Engineer: The target is a response regulator receiver domain-containing protein from Solirubrobacter: MPELPSALVVDDDPVSLMLLSAWATGAGLKPATATDGLQAHRILLSGLKPAVIVTDIEMPKLDGHALIKRVRENVALSTIPVIVVSSQPPEDEHEADHWFGKGDSARVTSVLRAVAAAAG

The starting binder is a nanobody of 117 residues: QVQLQESGGGLVQAGGSLRLSCKASGIILSGNFVTWYRQAPGKERELVALINIDGKTATVDSVKGRFTISRDNVQNTVYLEMNNLKPEDTAVYYCNAFNIKSADEYWGQGTQVTVSS

Folding the sequences together gives this model.
């Protein structure tokens, strides 16, 4: 049987990682987790091709903006949907496909379900 | 019909304690990922604590060591024990249940906590 499509979930806060992983699982995605942008970038370079990246902005080592920039600059990764889930309000110029607050579960899970359906 | 009802809020002096309850009807909370959020006036709703279906818990750093989340499966209730309360803990506290298998989500109406200095 085919494996579930993956969601790469990136947040340095373990509470947020558990929450975002639960949302991804409920949407029919297999979560892979990273605690900062550098670890997330390393996972992507190792060959994981997730259906979606869900990332915080404020993280150690490599922040969410820098992670998104590296994703968009890499032709093999550049079309992967990116959702920011952050306590920070949306910036006027960002390269994410969606930007939501950490209390905006309905919008986040709606996008995740759509991504899971499109990948299957 | 599914309902989540928060209770136990109120006015308390700094250093005091409160215990919030989130009682469910129409769903079984032990089968749900249950989260407490809070929202202070003029601020975004923020995560406070959660309990997974396997009973594992987590609390955000700002309340670590002061707040404890727990579940009573017989009463179908999740609690938030809040100790050493500070004025910055003043907010409306919301209970959220998320079913990992169905992706169904339910919110309570909130209970006000006011901590005076």
């Amino acid at each position: 049987m085919p494996e579930l499509p993956s969601a790469l979930v990136v947040d340095d806060d373990p509470v947020s990682l558990m929450l975002l992983s639960a949302w991804a699982t409920g949407a029919g995605l297999k979560p892979a987790t990273a605690t900062d942008g550098l670890q997330a970038h390393r996972i992507l370079l190792s060959g994981l091709k997730p259906a979606v990246i869900v990332t915080d902005i404020e993280m150690p080592k490599l922040d969410g903006h820098a992670l998104i920039k590296r994703v968009r600059e890499n032709v093999a990764l550049s079309t992967i949907p990116v959702i920011v889930v952050s306590s920070q309000p949306p910036e006027d110029e960002h390269e994410a496909d969606h930007w939501f607050g950490k209390g905006d579960s309905a919008r986040v899970t709606s996008v995740l379900r759509a991504v899971a359906a499109a990948a299957g | 019909q599914v309902q989540l009802q928060e209770s136990g809020g109120g006015l308390v002096q700094a250093g005091g304690s409160l215990r919030l309850s989130c009682k469910a009807s129409g769903i079984i909370l032990s089968g749900n990922f249950v989260t407490w959020y809070r929202q202070a006036p003029g601020k975004e709703r923020e995560l406070v604590a959660l309990i997974n279906i396997d009973g594992k818990t987590a609390t955000v750093d700002s309340v670590k060591g002061r707040f404890t989340i727990s579940r009573d499966n017989v009463q179908n209730t999740v609690y938030l024990e809040m100790n050493n309360l500070k004025p910055e803990d003043t907010a409306v506290y919301y209970c959220n249940a998320f079913n990992i298998k169905s992706a169904d989500e339910y919110w309570g109406q909130g209970t006000q906590v006011t901590v005076s200095s």

How does it sit on the target?

Analyst: All structures and binding outcomes here are computed rather than measured. Numbering runs sequentially along each chain, without an antibody scheme.

The nanobody covers a mostly helical, largely nonpolar surface. Its Phe33, in CDR1, rests on target Met18, Leu19 and Ala22. Leu50 and Ala58 in CDR2 gather around target Val15, together with framework Leu47 and Val60, while framework Tyr37 meets target Gly103. In CDR3, Phe98 and Ile100 lie along target Ala22, Trp23, Thr25 and Gly26, and Glu105 hydrogen-bonds to target Ser105.

Engineer: Every substitution I ask about is in the binder. Before I put Phe33 to Gly on the order sheet, does it hurt binding?

Analyst: Phe33 covers target Met18, Leu19 and Ala22. Yes, predicted binding suffers, so the starting design remains the baseline. The mutant has no reliable pose, probably because removing the ring empties the middle of the nonpolar interface.

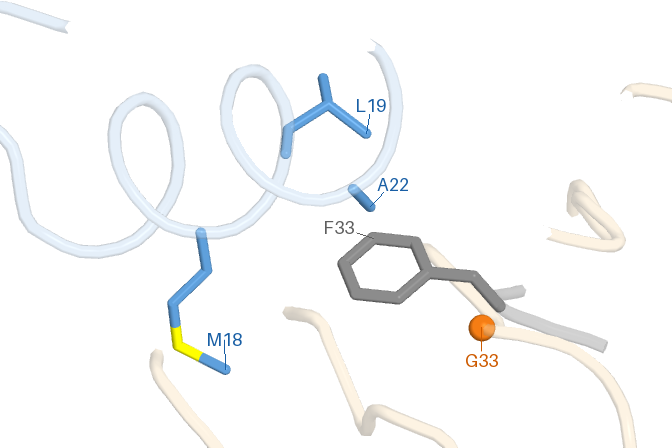
Phe33 to Gly beside target Met18, Leu19 and Ala22, with the old side chain gray, the new residue orange and the target blue. The close-ups each come from a single predicted structure, whose polar contacts are dashed; only those that persist from model to model count as bonds in the text.

Engineer: Describe the change in predicted affinity from Phe98 to Leu with Ala103 to Gly.

Analyst: Phe98 contacts target Trp23, Gly26 and Thr109, while Ala103, also in CDR3, grazes target Gly26 and Arg113. Predicted affinity rises, and this mutant becomes the baseline. Leu98 settles against target Ala22 and Trp23, and the backbone of binder Gly103 hydrogen-bonds to target Arg113. Smaller residues may let the loop seat better, though neither substitution can be credited alone.

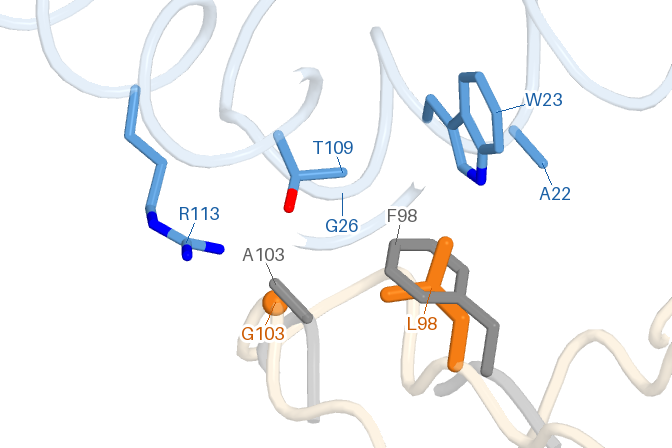
Phe98 to Leu and Ala103 to Gly, with target Ala22, Trp23, Gly26, Thr109 and Arg113.

Engineer: Is Ile100 to Leu an upgrade?

Analyst: Ile100 lies against target Ala22 and Thr25. Yes, a predicted upgrade, and it joins the baseline. Leu100 keeps only the Ala22 contact, so added contacts don't explain the gain. Leucine branches farther from the backbone, which may suit the loop's fit against the helix.

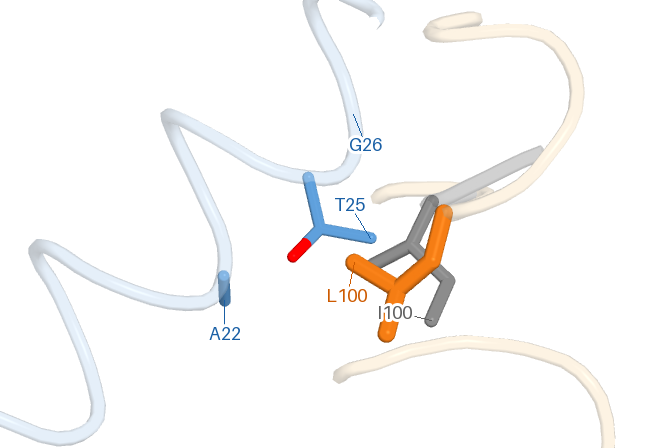
Ile100 to Leu, with target Ala22, Thr25 and Gly26.

Engineer: Is binding better after Leu50 to Arg plus Lys56 to Arg, or not?

Analyst: In CDR2, Leu50 covers target Val15, Met18 and Leu19, and Lys56 leans on that same methionine. It's predicted to be far worse, and the baseline stands. No dependable pose emerges. Lys56 to Arg preserves the charge, so the likelier culprit is Arg50, which would push a charged group into a nonpolar patch.

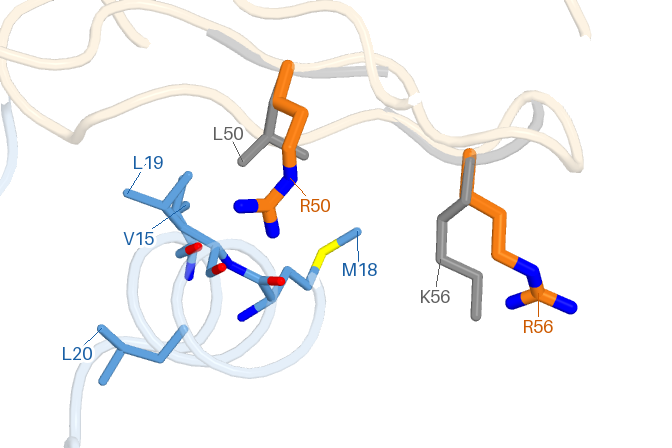
Leu50 to Arg and Lys56 to Arg, laid onto the baseline pose near target Val15, Met18, Leu19 and Leu20.

Engineer: If we swap in Phe33 to Ile and Leu98 to Trp, does the binder hold on any differently?

Analyst: In this baseline, Phe33 touches target Leu19 and Ala22, and Leu98 touches target Trp23. Yes, it's predicted to lose much of its hold, so neither is kept. Ile33 reaches only target Ala22, while Trp98 meets Ala22 and Trp23. New contacts form with target Pro14, Ser16 and Met18, but binder Leu100 comes off Ala22. Shrinking one side chain while enlarging the other may tilt the binder.

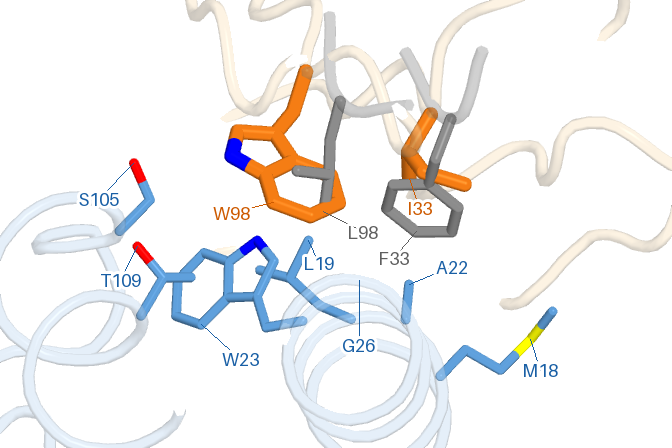
Phe33 to Ile and Leu98 to Trp, with target residues including Leu19, Ala22 and Trp23.

Engineer: Before I order Leu50 to Phe, tell me: does it hurt binding?

Analyst: Leu50 sits among target Val15, Met18 and Leu19. Yes, modelled binding suffers badly, and leucine stays. Phe50 touches the same residues, but binder Leu100 shifts from target Ala22 to Trp23. Binder Phe33 also picks up Trp23, and Ala58 reaches target Met18. The ring seems to displace the interface, suggesting that size and shape matter here as well as hydrophobicity.

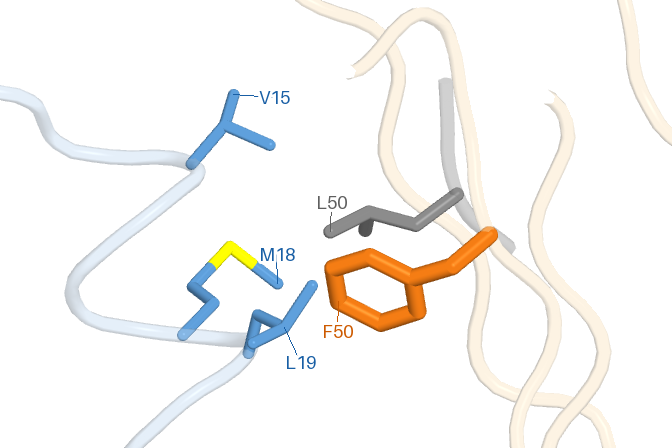
Leu50 to Phe, with target Val15, Met18 and Leu19.

Engineer: What happens to predicted affinity with binder Gly103 to Ile?

Analyst: That glycine only brushes target Gly26 and Arg113 here, so its hydrogen bond may be intermittent. Predicted affinity falls steeply, and glycine is retained. The mutant finds no convincing pose. A branched side chain could crowd the target or prevent a backbone shape that glycine allows.

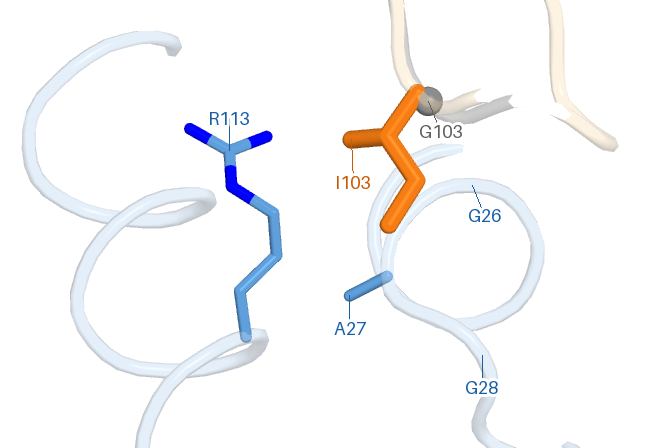
Binder Gly103 to Ile, laid onto the baseline pose near target Gly26, Ala27, Gly28 and Arg113.

Engineer: Is Leu50 to Tyr with Leu100 to Tyr an upgrade?

Analyst: Leu50 contacts target Val15, Met18 and Leu19, and Leu100 contacts target Ala22. No, a large predicted downgrade, so both leucines stay. Tyr50 loses target Leu19, while Tyr100 adds target Thr25. Binder Phe33 gains target Met18, but Tyr37 and Ala58 part from target Gly103 and Val15, respectively. Poor accommodation of a ring at position 50 would fit the phenylalanine result, though Tyr100 may contribute.

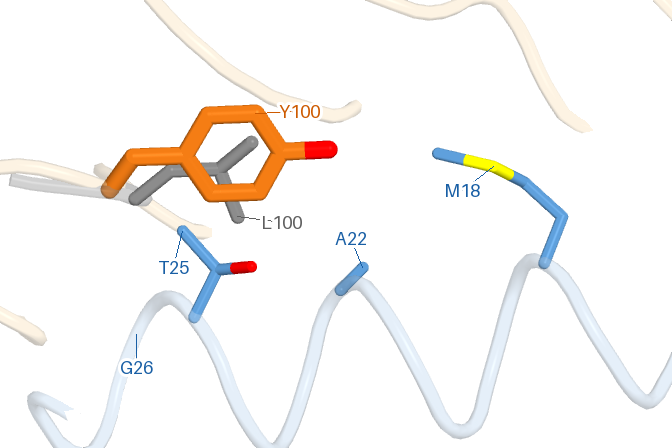
Leu100 to Tyr, with target Met18, Ala22, Thr25 and Gly26.

Engineer: Is binding better after Leu50 to Tyr with Ala58 to Val, or not?

Analyst: Both original residues touch target Val15, and Leu50 also reaches Met18 and Leu19. It's computed to be much worse, and the baseline is unchanged. There is no trustworthy pose to inspect, but enlarging two neighbours around the same valine plausibly overfills the space.

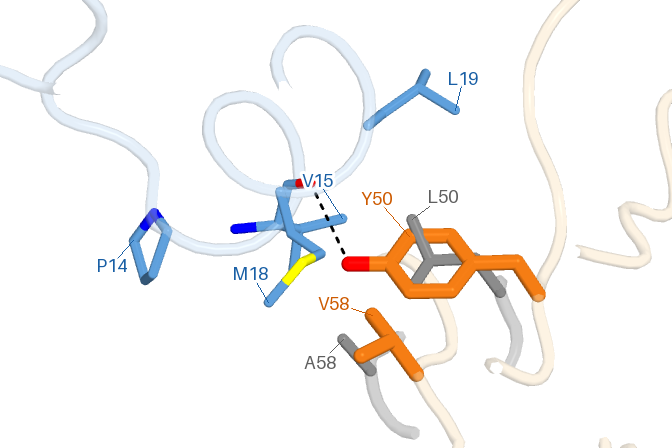
Leu50 to Tyr and Ala58 to Val, with target Pro14, Val15, Met18 and Leu19.

Engineer: If we swap in Leu98 to Val and Leu100 to Val, does the grip change?

Analyst: These leucines rest on target Trp23 and Ala22, respectively. Yes, the predicted grip weakens greatly, and neither is carried forward. The binder's placement becomes uncertain. Valine is shorter and branches next to the backbone, so the pair may fall short of the helix or distort CDR3.

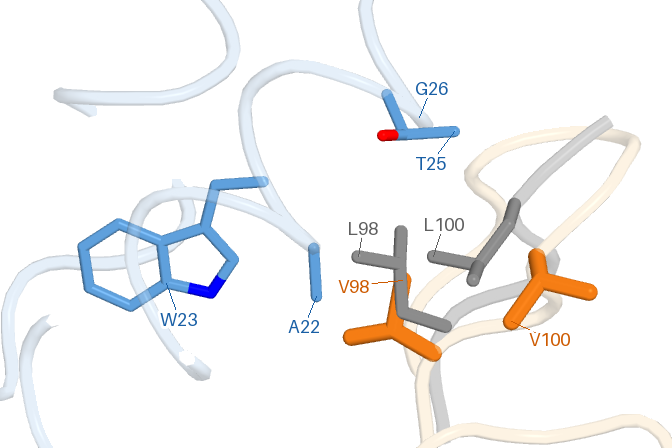
Leu98 to Val and Leu100 to Val, with target Ala22, Trp23, Thr25 and Gly26.

Engineer: Before Phe33 to Gln with binder Gly103 to Leu goes on the order sheet, does it hurt binding?

Analyst: Phe33 lies on target Leu19 and Ala22, and the glycine skims target Gly26 and Arg113. Yes, predicted binding suffers severely, so both are dropped. No clear pose emerges. Either could be responsible, since one puts a polar amide on a nonpolar patch and the other adds bulk where isoleucine also fares poorly.

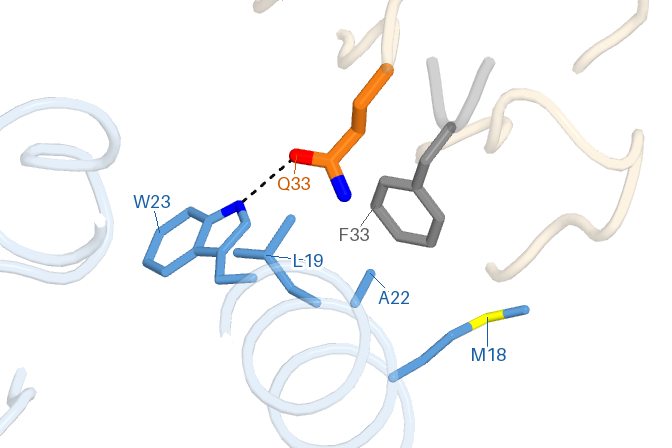
Phe33 to Gln, with target Met18, Leu19, Ala22 and Trp23.

Engineer: Describe the change in predicted affinity from Leu100 to Gly.

Analyst: Leu100 presses on target Ala22. Predicted affinity falls sharply, and the baseline keeps leucine. The mutant lacks a reliable pose. Glycine probably both uncovers the small target alanine and leaves the loop too flexible.

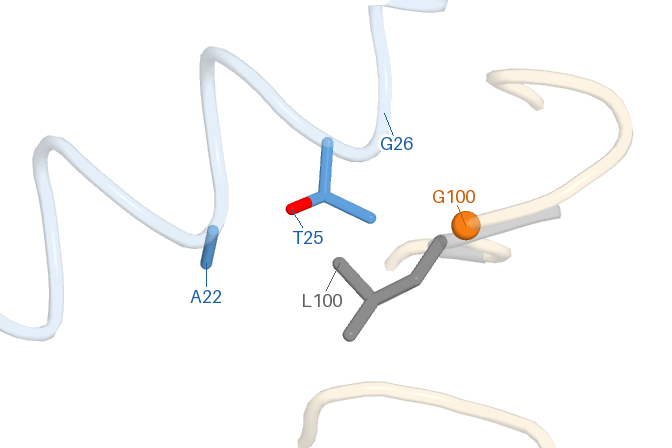
Leu100 to Gly, with target Ala22, Thr25 and Gly26.

Engineer: Is Asn52 to Asp with Ala58 to Gly an upgrade?

Analyst: In CDR2, Asn52 grazes target Met18, and Ala58 rests on target Val15. Yes, a predicted upgrade, and both enter the baseline. Asp52 still only grazes Met18, and Gly58 hardly meets Val15, but binder Phe33 regains contact with Met18. Removing a methyl group may let the central residues settle better, although the new charge could matter too.

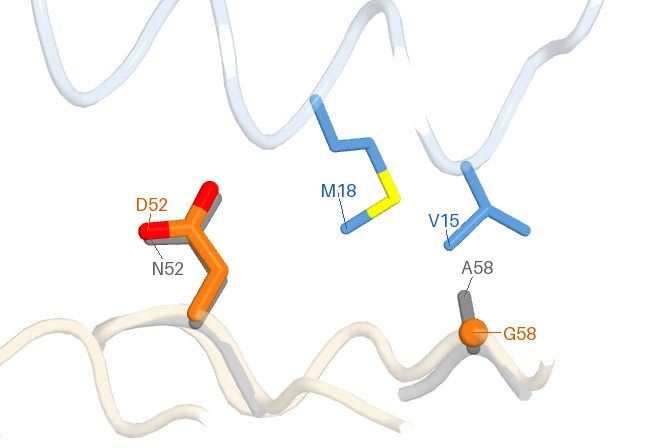
Asn52 to Asp and Ala58 to Gly, with target Val15 and Met18.

Engineer: Is binding better after Phe33 to Asn and Glu105 to Asp, or not?

Analyst: Phe33 now spans target Met18, Leu19 and Ala22, and Glu105 hydrogen-bonds to target Ser105. It's predicted to be far worse, so neither stays. Asp105 keeps that bond, but Asn33 merely brushes Ala22. Binder Leu47 moves from target Leu19 to Val15, which Leu50 loses. New hydrogen bonds to the target backbone at Lys102 and Gly26 apparently cannot make up for the lost nonpolar packing.

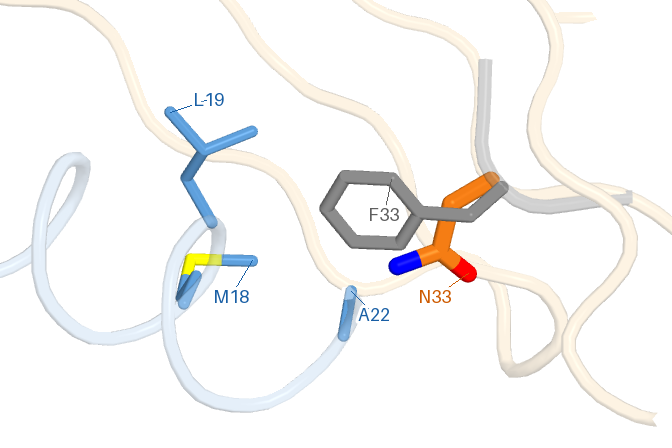
Phe33 to Asn, with target Met18, Leu19 and Ala22.

Engineer: With Leu100 to Tyr and Ser102 to Arg swapped in, does the binder hold on any differently?

Analyst: Leu100 now touches target Ala22 and Thr25, while nearby Ser102 skims target Gly26. Yes, it's expected to lose hold, and the baseline stands. Tyr100 keeps leucine's contacts, Arg102 finds no steady partner, and binder Asp61 ends up near target Asp13. Repulsion between those acids, or the ring's bulk, may account for the loss.

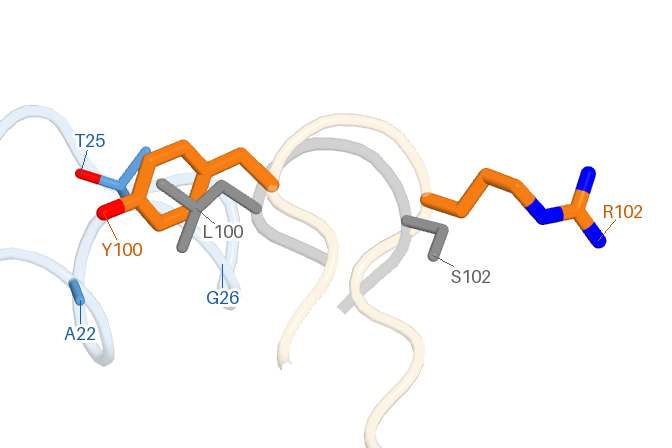
Leu100 to Tyr and Ser102 to Arg, with target Ala22, Thr25 and Gly26.

Engineer: Before I order Leu100 to Ile with Glu105 to Asp, does that hurt binding?

Analyst: Leu100 covers target Ala22 and Thr25, and Glu105 bonds to target Ser105. Yes, predicted binding suffers, so both are left out. Ile100 loses Ala22 but gains a backbone hydrogen bond with target Gly26, and Asp105 still bonds to Ser105. Binder Tyr37 engages target Lys102, while Leu47 trades target Leu19 for Val15. This fits the earlier preference for Leu100, though the shorter acid may also shift the binder.

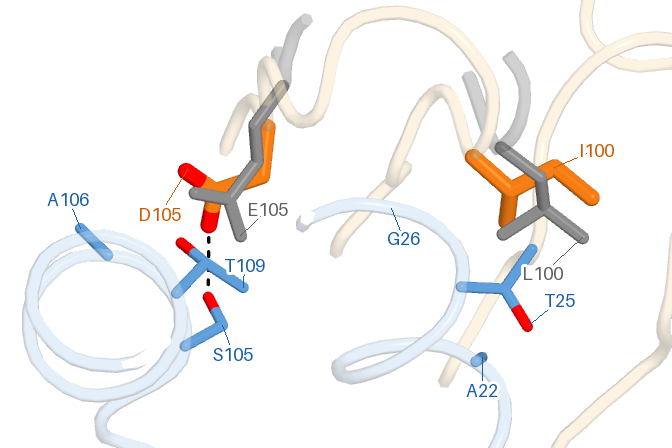
Leu100 to Ile and Glu105 to Asp, with target residues including Ala22, Thr25, Gly26 and Ser105.

Engineer: How does predicted affinity respond to Ser102 to Asn?

Analyst: Ser102 makes only glancing contact with target Gly26. Predicted affinity holds about steady, and serine stays. Asn102 is just as peripheral. Binder Gly103 gains a backbone hydrogen bond with target Gly26, while Leu100 loses target Thr25. The position is probably exposed enough for either small polar residue.

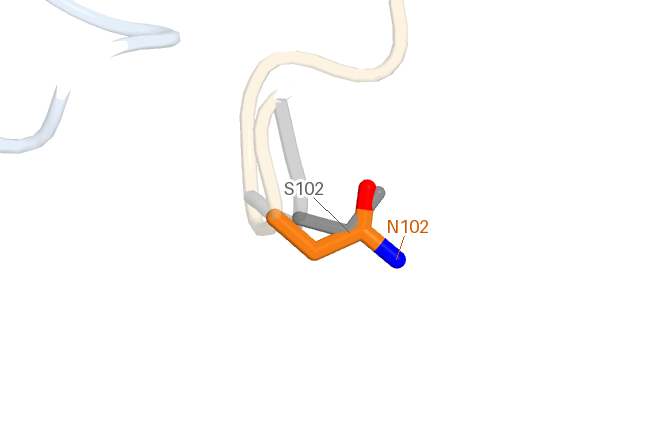
Ser102 to Asn, with no target residue close enough to be drawn.

Engineer: Is Gly58 to Trp with Glu105 to Asp an upgrade?

Analyst: Gly58 scarcely reaches target Val15, and Glu105 hydrogen-bonds to target Ser105. No, a large predicted downgrade, and neither is adopted. Trp58 lies on target Val15 and Met18, and binder Leu47 and Val60 also gain Val15. However, binder Lys56 loses Met18, and Asp105 only grazes Ser105. The bulky ring may wedge the interface out of position, but its effect can't be separated from the shorter acid's.

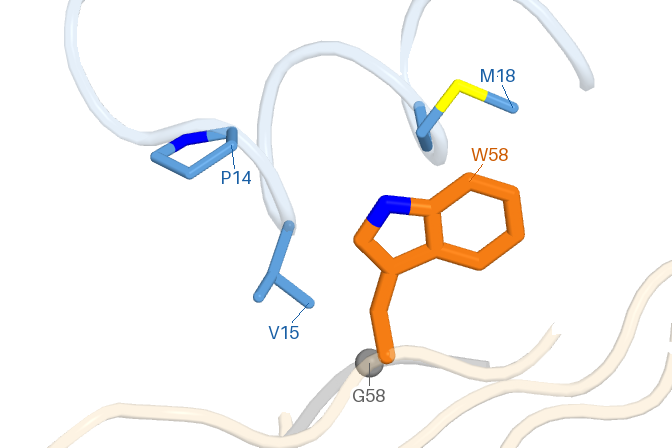
Gly58 to Trp, with target Pro14, Val15 and Met18.

Engineer: Which design comes out best overall?

Analyst: The one carrying Asn52 to Asp, Ala58 to Gly, Phe98 to Leu, Ile100 to Leu and Ala103 to Gly. It is predicted to bind far better than the start, with a confidently modelled interface.

Its sequence is: QVQLQESGGGLVQAGGSLRLSCKASGIILSGNFVTWYRQAPGKERELVALIDIDGKTGTVDSVKGRFTISRDNVQNTVYLEMNNLKPEDTAVYYCNALNLKSGDEYWGQGTQVTVSS

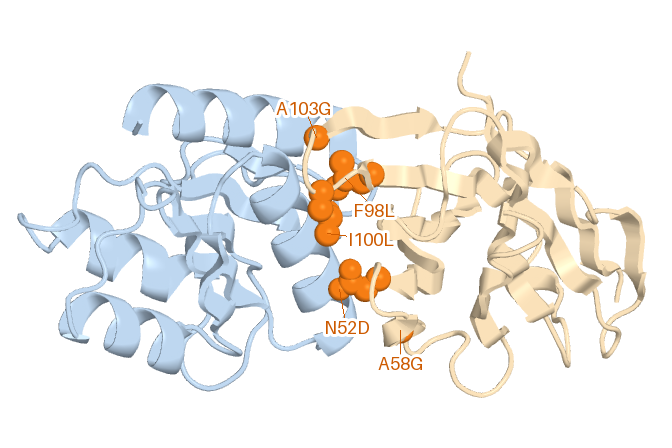
The whole final complex, with the target pale blue, the binder pale orange and side chains that differ from the start as orange spheres.

Engineer: What does this target want from a binder?

Analyst: The predictions favor closely fitted nonpolar side chains along its helix. That means Phe33 over target Met18, Leu19 and Ala22, and three leucines: Leu50 on target Val15, Met18 and Leu19, Leu98 on Ala22 and Trp23, and Leu100 on Ala22 and Thr25. Binder Leu47 and Lys56 flank this core.

At the rim, binder Glu105 hydrogen-bonds to target Ser105, and binder Tyr37 and Arg45 hold target Gly103. The binder's own Gly103 offers its backbone to target Arg113. Glycine is favored there and at position 58, as is Asp52, though each gain comes from a paired substitution. Binder position 102 accepts serine or asparagine.

The predictions argue against removing the ring at binder position 33, adding one at 50, replacing Leu100 or putting bulk at 103. Arg50, Trp or Val at 98, larger residues at 58 and Asp105 also look unfavorable, but appear only in combinations. Extra contacts alone are a poor guide, since several mutants gain them while predicted binding falls.